User: The target is the outer membrane protein assembly factor BamE from Ignavibacteria: MKVFFIAVLFLSVSLSAQNKITKQEYDSQYDSLLKAKETLLSQKEELKKEINLLEDKKEELEQKLQDCLPSFFIKKYGREIGNRIAAGRVWTGMTEEMLLDSYGKPDKVNRNKEKWGTFAQYYYGKIIFFFRDGKLIEWEEKK
The starting nanobody is: DVQLQASGGGSVQAGGSLRLSCVASQNLYRKYILGWYRQVPGSQRERVALIQGRMLILAGSVEGRFTISRDNAKNSIYLQMNNLKPEDSAVYYCRATRNKEYWGQGTQVTVSS

Co-folded model of the target and the binder:
Amino acid sequence: MKVFFIAVLFLSVSLSAQNKITKQEYDSQYDSLLKAKETLLSQKEELKKEINLLEDKKEELEQKLQDCLPSFFIKKYGREIGNRIAAGRVWTGMTEEMLLDSYGKPDKVNRNKEKWGTFAQYYYGKIIFFFRDGKLIEWEEKK
Amino acid sequence: DVQLQASGGGSVQAGGSLRLSCVASQNLYRKYILGWYRQVPGSQRERVALIQGRMLILAGSVEGRFTISRDNAKNSIYLQMNNLKPEDSAVYYCRATRNKEYWGQGTQVTVSS
């Protein structure tokens, strides 16, 4: 019984002393960490801006490459369809291959085989393209 | 916040052309979905055209007549409207969205028969 009482008392005193010393050092360390947090948040925002600008430049260069090869699509699909693909157009009845040739790899593709047809959804950011039996039937913008 | 200012509207006869412009207050990253909408009084706004990266989507009613484009150096998007019809008469609004949605003030397009 006395050993338990001494241990509890010793623990109680130790916590109290640690709290007093830690409070002043805690406040100083807290202020330092708060300043470091603000600096890191600022650096994070700058990196986000740089990433967004680099992604935009990458897409711009990809578009310039596609614009330099309109004859490739004309050879593959003919003049009318080849020009539509080279221009980045979307239309009802275009094939899945035409979508991929125009916009590249989607973020995600879902496929369903049903008794009444084969369906696919191609995701490009917030835009979803709906295919039935390999042909585009509609699209929507996610909220 | 992004501020958008639309311009280039006006009156034309059927078969005419107009070019709408929308200038943004800051760089519109290619991840933005940019577009043009139109509204006739008493109706809901309807989507006319979208652009995301190089992806260009036009409403079926304007397919082959309208073209959407962007100029990143000028923070601008454009709607080229050819072979205009009286049913194209509306107030046209530009829109930019990524996380938040931003709208320009409208520009009136009037097509007389």
């Amino acid at each position: 019984m006395k050993v338990f009482f001494i241990a509890v008392l010793f623990l109680s005193v130790s916590l109290s002393a640690q709290n007093k010393i830690t409070k002043q050092e805690y406040d100083s360390q807290y202020d330092s960490l708060l300043k470091a947090k603000e600096t890191l948040l600022s650096q994070k925002e700058e990196l986000k801006k740089e990433i967004n600008l680099l992604e935009d430049k990458k897409e711009e260069l990809e578009q310039k490459l596609q614009d330099c090869l309109p004859s490739f699509f004309i050879k593959k699909y003919g003049r009318e369809i080849g020009n539509r693909i080279a221009a980045g157009r979307v239309w009802t009845g275009m094939t899945e291959e035409m979508l991929l040739d125009s916009y590249g790899k989607p973020d995600k593709v879902n496929r369903n085989k049903e008794k009444w047809g084969t369906f696919a959804q191609y995701y490009y950011g917030k835009i979803i393209f709906f295919f039935r039996d390999g042909k585009l039937i509609e699209w929507e913008e996610k909220k | 916040d992004v501020q958008l200012q639309a311009s280039g509207g006006g009156s034309v006869q059927a078969g005419g052309s107009l070019r709408l412009s929308c200038v943004a207050s800051q760089n519109l990253y290619r991840k933005y979905i940019l577009g043009w909408y139109r509204q006739v009084p008493g109706s809901q706004r309807e989507r006319v055209a979208l652009i995301q990266g190089r992806m260009l989507i036009l409403a079926g009613s304007v397919e082959g007549r309208f073209t959407i484009s962007r100029d990143n150096a000028k923070n601008s998007i454009y709607l080229q409207m050819n072979n205009l019809k009286p049913e194209d008469s509306a107030v046209y609004y530009c829109r930019a969205t990524r996380n938040k949605e931003y709208w320009g003030q409208g520009t009136q397009v009037t097509v007389s028969s």
How does it sit?

Expert: All structures and effects here are computed from predicted interfaces, not measured. Numbering runs sequentially along each chain.

In CDR2, binder M55 and I57 lie on a hydrophobic patch that includes target V90, Y103, I127, F129 and W139, flanked by hydrogen bonds from binder R54 and the L56 backbone. CDR1 meets an acidic target helix, and CDR3 reaches target K126 and E141. Each round edits the parent, the best design so far.

User: What happens with R to D at position 30, I to T at 33 and L to F at 56?

Expert: The modelled interface deteriorates, and no reliable pose emerges. Aspartate may be repelled by target D56, E59 and E60, which R30 lies against. Threonine makes the contact with target K126 and E141 more polar, and phenylalanine adds bulk by target G88. Any of these could be responsible.

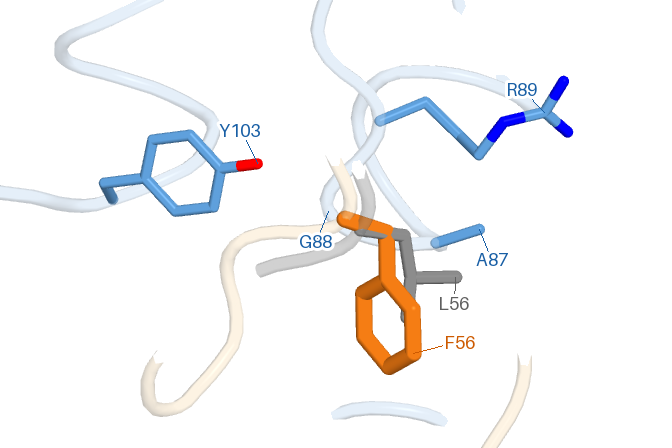
L to F at 56, with the old side chain gray, the new one orange and target A87, G88, R89 and Y103 blue. The close-ups each come from a single predicted structure, whose polar contacts are dashed; the text counts only contacts that most of the models share.

User: R to K at position 54?

Expert: This is predicted to be deleterious, leaving the pose uncertain. R54 hydrogen-bonds to the backbone of target I85 and S102. Lysine keeps the charge, so arginine's reach and branched hydrogen-bonding tip probably matter.

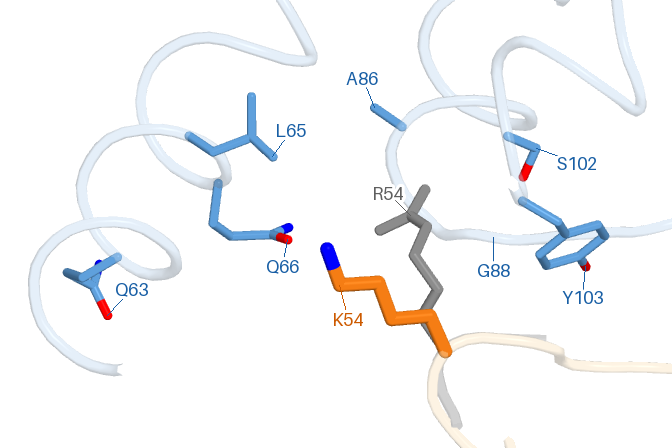
R to K at 54, with target Q63, Q66, S102 and Y103.

User: N to D at position 27?

Expert: The prediction is neutral, so the parent stays. This CDR1 asparagine only grazes target L53, and aspartate makes no lasting contact, so little is at stake.

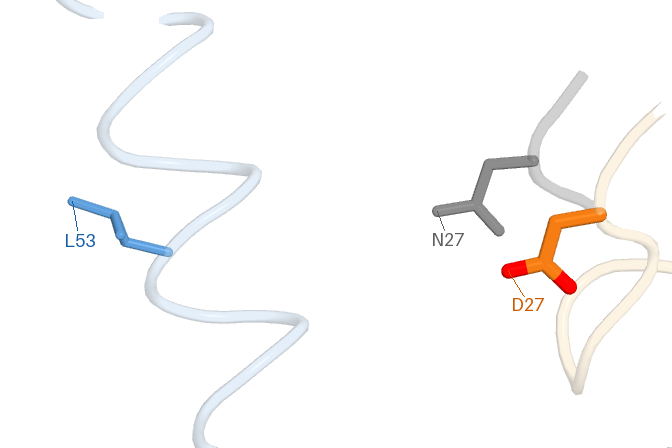
N to D at 27, with target L53.

User: R to H at position 95?

Expert: The modelled interface deteriorates, with no dependable placement. R95 in CDR3 forms a salt bridge with target E141, which a shorter, mostly uncharged histidine is unlikely to maintain.

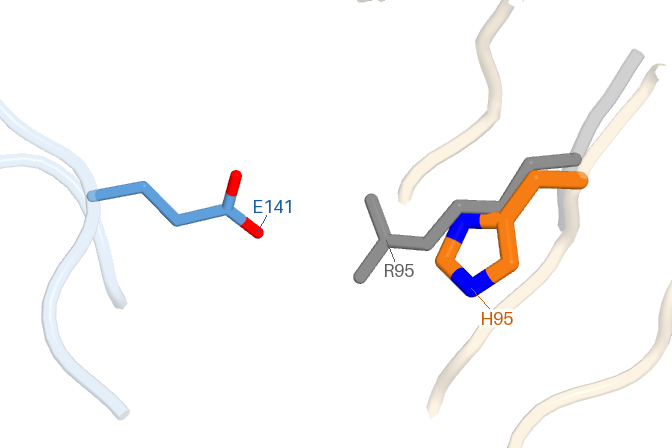
R to H at 95, with target E141.

User: Q to L at position 52, M to A at 55 and I to L at 57?

Expert: Together they are predicted to be deleterious, and the pose becomes unclear. Alanine could leave a cavity where M55 meets target Y103, Y124, I127 and F129. However, the lightly engaged Q52 and the hydrophobic I57 change too, so the cause is unresolved.

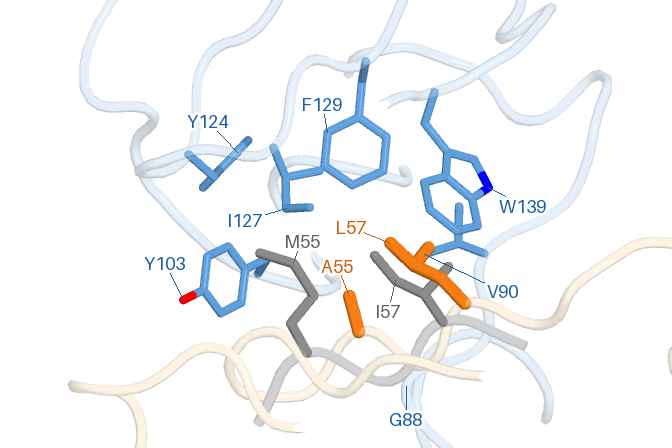
M to A at 55 and I to L at 57, with target V90, Y103, F129 and W139.

User: Q to L at position 52, M to I at 55 and K to G at 100?

Expert: Again the modelled interface deteriorates and no trustworthy pose appears. Binder K100 has no persistent target contact. Branched isoleucine may fit the aromatic patch less well than flexible methionine, though L52 is also common to both rounds.

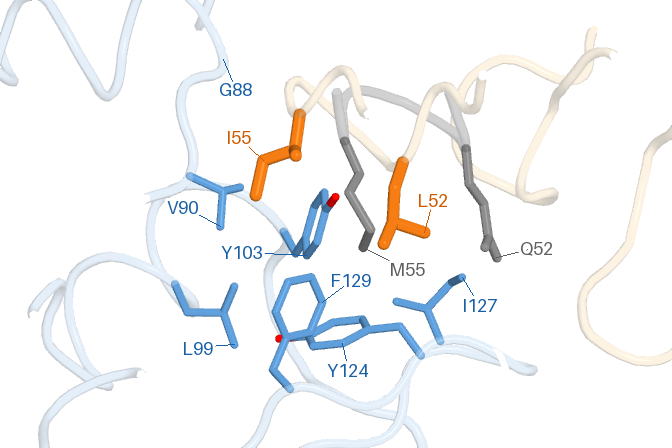
Q to L at 52 and M to I at 55, with target Y103, Y124, I127 and F129.

User: R to H at position 30?

Expert: It is predicted to be neutral and is not kept. R30's contacts with target D56, E59, E60 and Q63 give way to histidine resting against target E55 and K58 and hydrogen-bonding to the E55 backbone. Arginine seems replaceable here.

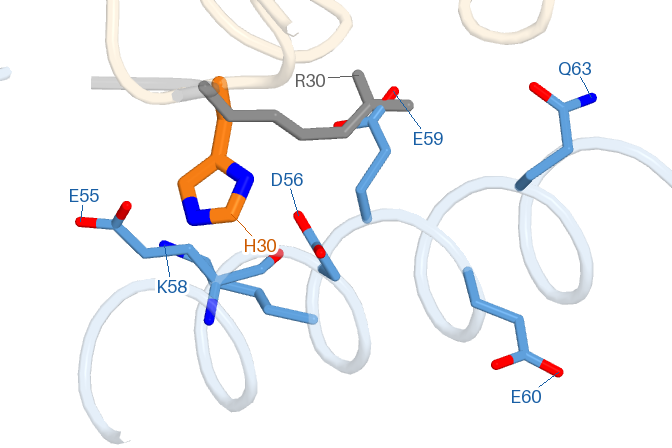
R to H at 30, with target E55, D56, K58 and E59.

User: L to D at position 28, R to S at 30 and L to R at 58?

Expert: The predicted effect is deleterious, with no settled pose. Binder L28 brushes target D56, so aspartate could bring like charges together. Serine shortens the side chain facing that helix, and arginine adds charge near target W139. Their effects cannot be separated.

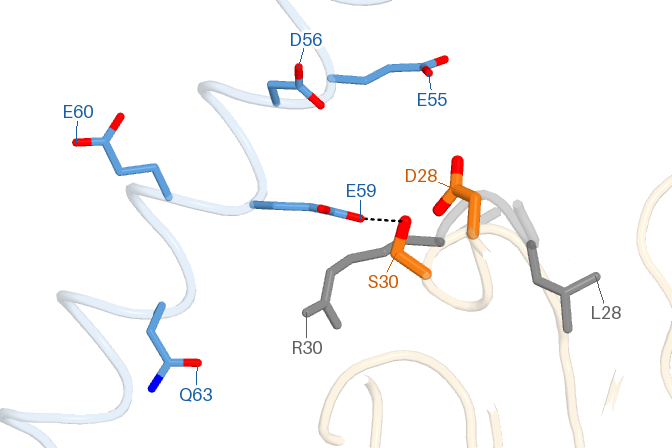
L to D at 28 and R to S at 30, with target D56, E59 and E60.

User: I to P at position 57?

Expert: The modelled interface deteriorates, and the placement is unreliable. I57 covers target V90, F129 and W139. Proline offers less reach and may distort the adjacent binder L56, whose backbone pairs with target G88 and V90.

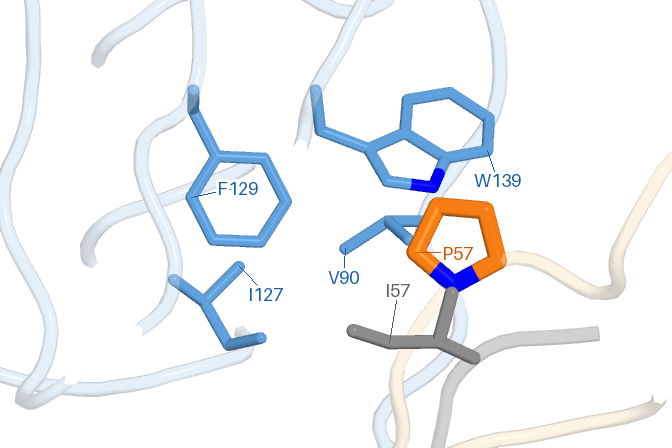
I to P at 57, with target V90, I127, F129 and W139.

User: Q to Y at position 52?

Expert: The modelled interface improves greatly, making this the parent. Glutamine only skims target residues 124 to 127, whereas tyrosine lies against G125, K126 and I127 and hydrogen-bonds to the K126 backbone. Its broad ring plausibly fills underused space. Binder R54 also gains a hydrogen bond to target Q63, while binder Y29 loses contact with target D56.

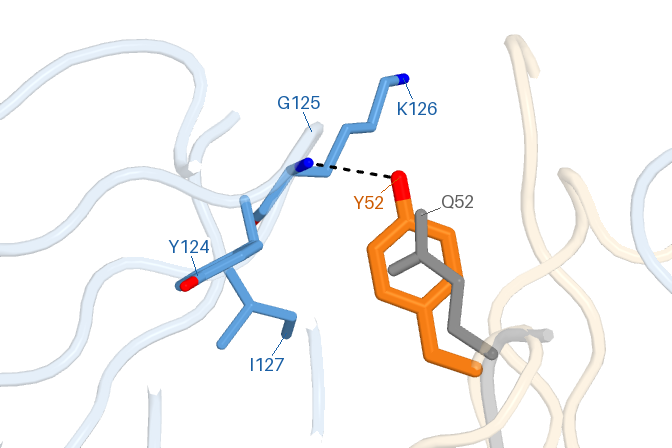
Q to Y at 52, with target Y124, G125, K126 and I127.

User: R to N at position 30, G to R at 53 and I to M at 57?

Expert: The set is predicted to be beneficial, and all three carry forward. Binder N30 lets go of the acidic helix, R53 only grazes target Y124 and G125, and M57 spans target V90, I127, F129 and W139. Binder R54 gains a hydrogen bond to target S102, while binder Y29 and R98 lose target N52. Fuller hydrophobic coverage may help, but no edit is isolated.

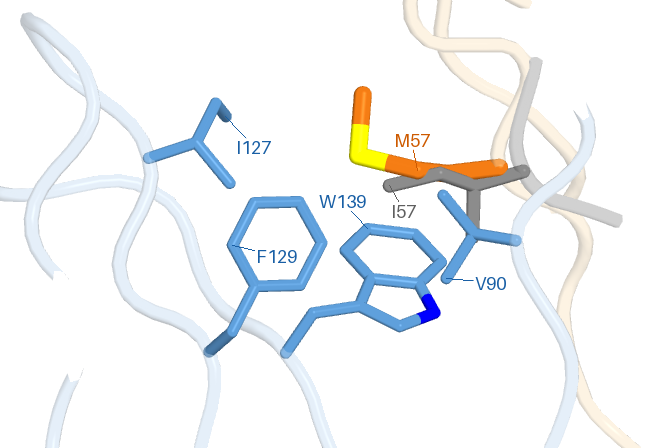
I to M at 57, with target V90, I127, F129 and W139.

User: R to M at position 54, M to E at 55 and L to A at 56?

Expert: The modelled interface deteriorates sharply, leaving no credible pose. Methionine cannot reproduce R54's hydrogen bonds to target A86 and S102, glutamate brings charge to the aromatic patch, and alanine offers less surface to target R89. All may contribute.

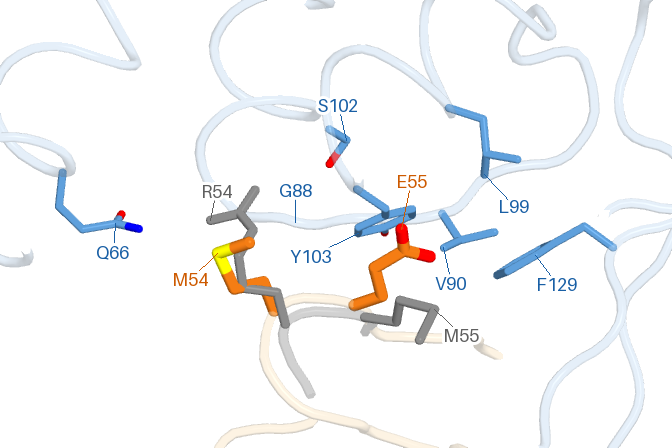
R to M at 54 and M to E at 55, laid onto the parent's pose, with target S102, Y103 and F129.

User: R to P at position 54?

Expert: This is predicted to be strongly deleterious, with the pose unresolved. Proline cannot donate R54's hydrogen bonds and may bend CDR2. Like the lysine result, it suggests a specific need for arginine.

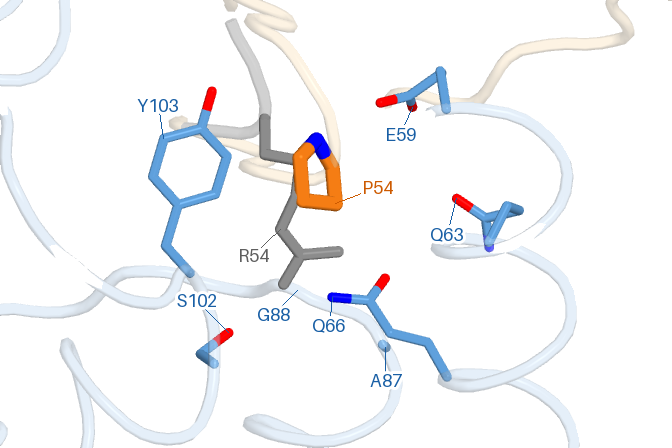
R to P at 54, with target Q66, S102 and Y103.

User: N to D at position 99?

Expert: The modelled interface is essentially unchanged, and the parent stands. Either CDR3 residue only brushes target K126, apparently too loosely for the opposite charge to help.

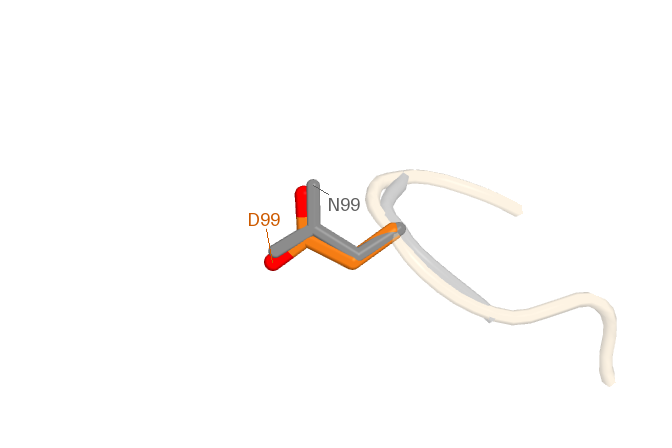
N to D at 99, with the parent laid onto the new pose.

User: M to L at position 57, L to Y at 58 and T to S at 97?

Expert: The combination is predicted to be neutral and is not adopted. Leucine covers the same target residues as methionine, while positions 58 and 97 stay marginal, near target W139 and E141. New hydrogen bonds from binder Y29, N30 and N72 to the acidic helix bring no net gain.

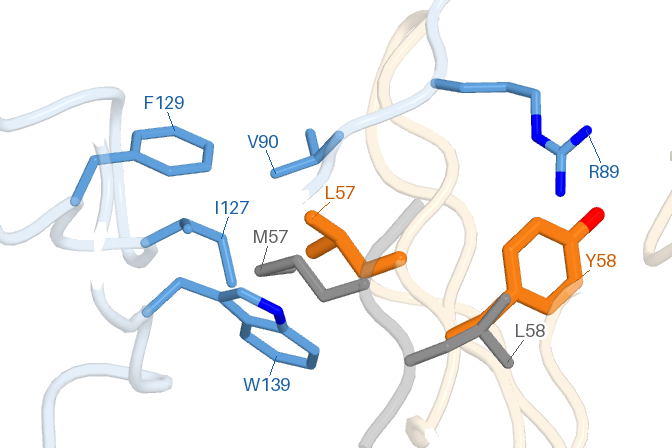
M to L at 57 and L to Y at 58, with target V90, I127, F129 and W139.

User: R to I at position 53, L to I at 58 and R to K at 98?

Expert: The modelled interface deteriorates. Position 53 loses its faint touch on target Y124 and G125, I58 still skims target W139, and K98 keeps the backbone hydrogen bond to target K126. Binder N72 even gains one to target E59, so the contacts do not readily explain the decline.

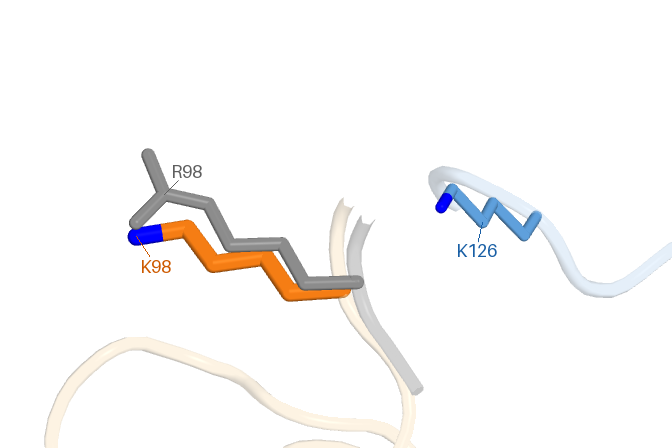
R to K at 98, with target K126 and the parent laid onto the new pose.

User: M to P at position 57?

Expert: The predicted effect is severely deleterious, and no firm pose is found. As when it replaces isoleucine, proline probably uncovers the patch around target F129 and W139 and strains the neighboring backbone pairing.

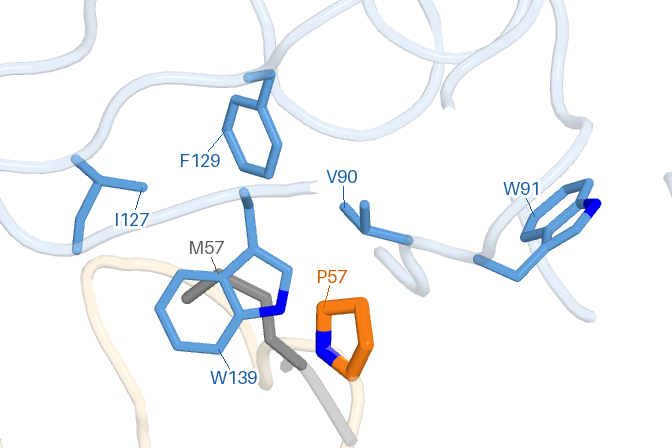
M to P at 57, with target V90, I127, F129 and W139.

User: I to V at position 33?

Expert: The modelled interface improves, and the edit is kept. Valine retains isoleucine's contacts with target K126 and E141, while binder M55 regains contact with target I127. The smaller side chain may let CDR2 settle more snugly.

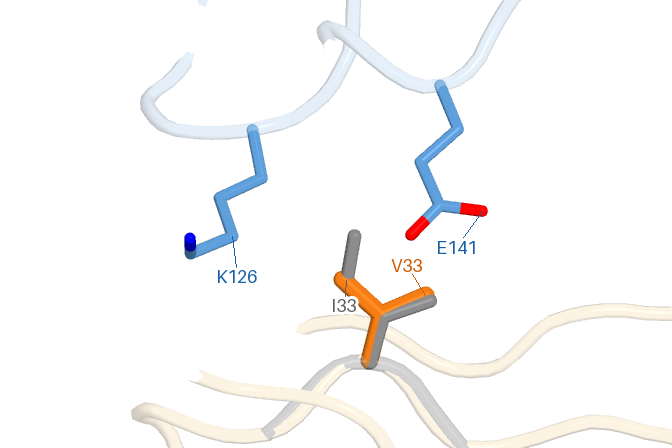
I to V at 33, with target K126 and E141 and the parent laid onto the new pose.

User: Which design is best overall?

Expert: The one carrying N30, V33, Y52, R53 and M57: DVQLQASGGGSVQAGGSLRLSCVASQNLYNKYVLGWYRQVPGSQRERVALIYRRMLMLAGSVEGRFTISRDNAKNSIYLQMNNLKPEDSAVYYCRATRNKEYWGQGTQVTVSS
Its modelled interface is confident and far better than the starting one. It also includes framework salt bridges, from binder R47 to target E138 and binder R70 to target E59.

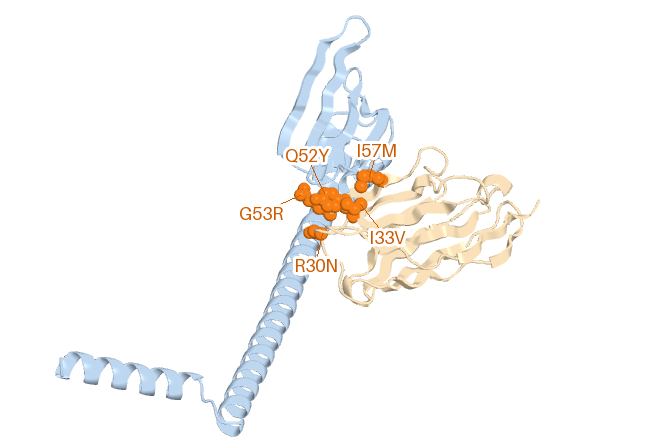
The final complex, with the target pale blue, the binder pale orange and side chains that differ from the start as orange spheres.

User: What does this target want from a binder?

Expert: The predictions favor an interface carried by CDR2: tyrosine at 52 against target residues 125 to 127, arginine at 54 for hydrogen bonds around target S102, and a backbone at 56 that pairs with target G88 and V90. The hydrophobic patch suits methionine at 55, though alternatives appear only in combinations, and methionine or probably leucine at 57. Outside CDR2, they favor valine at 33 and arginine at 95 opposite target E141, while positions 27, 30 and 99 tolerate some change. They argue against proline at 54 or 57, lysine at 54 and histidine at 95.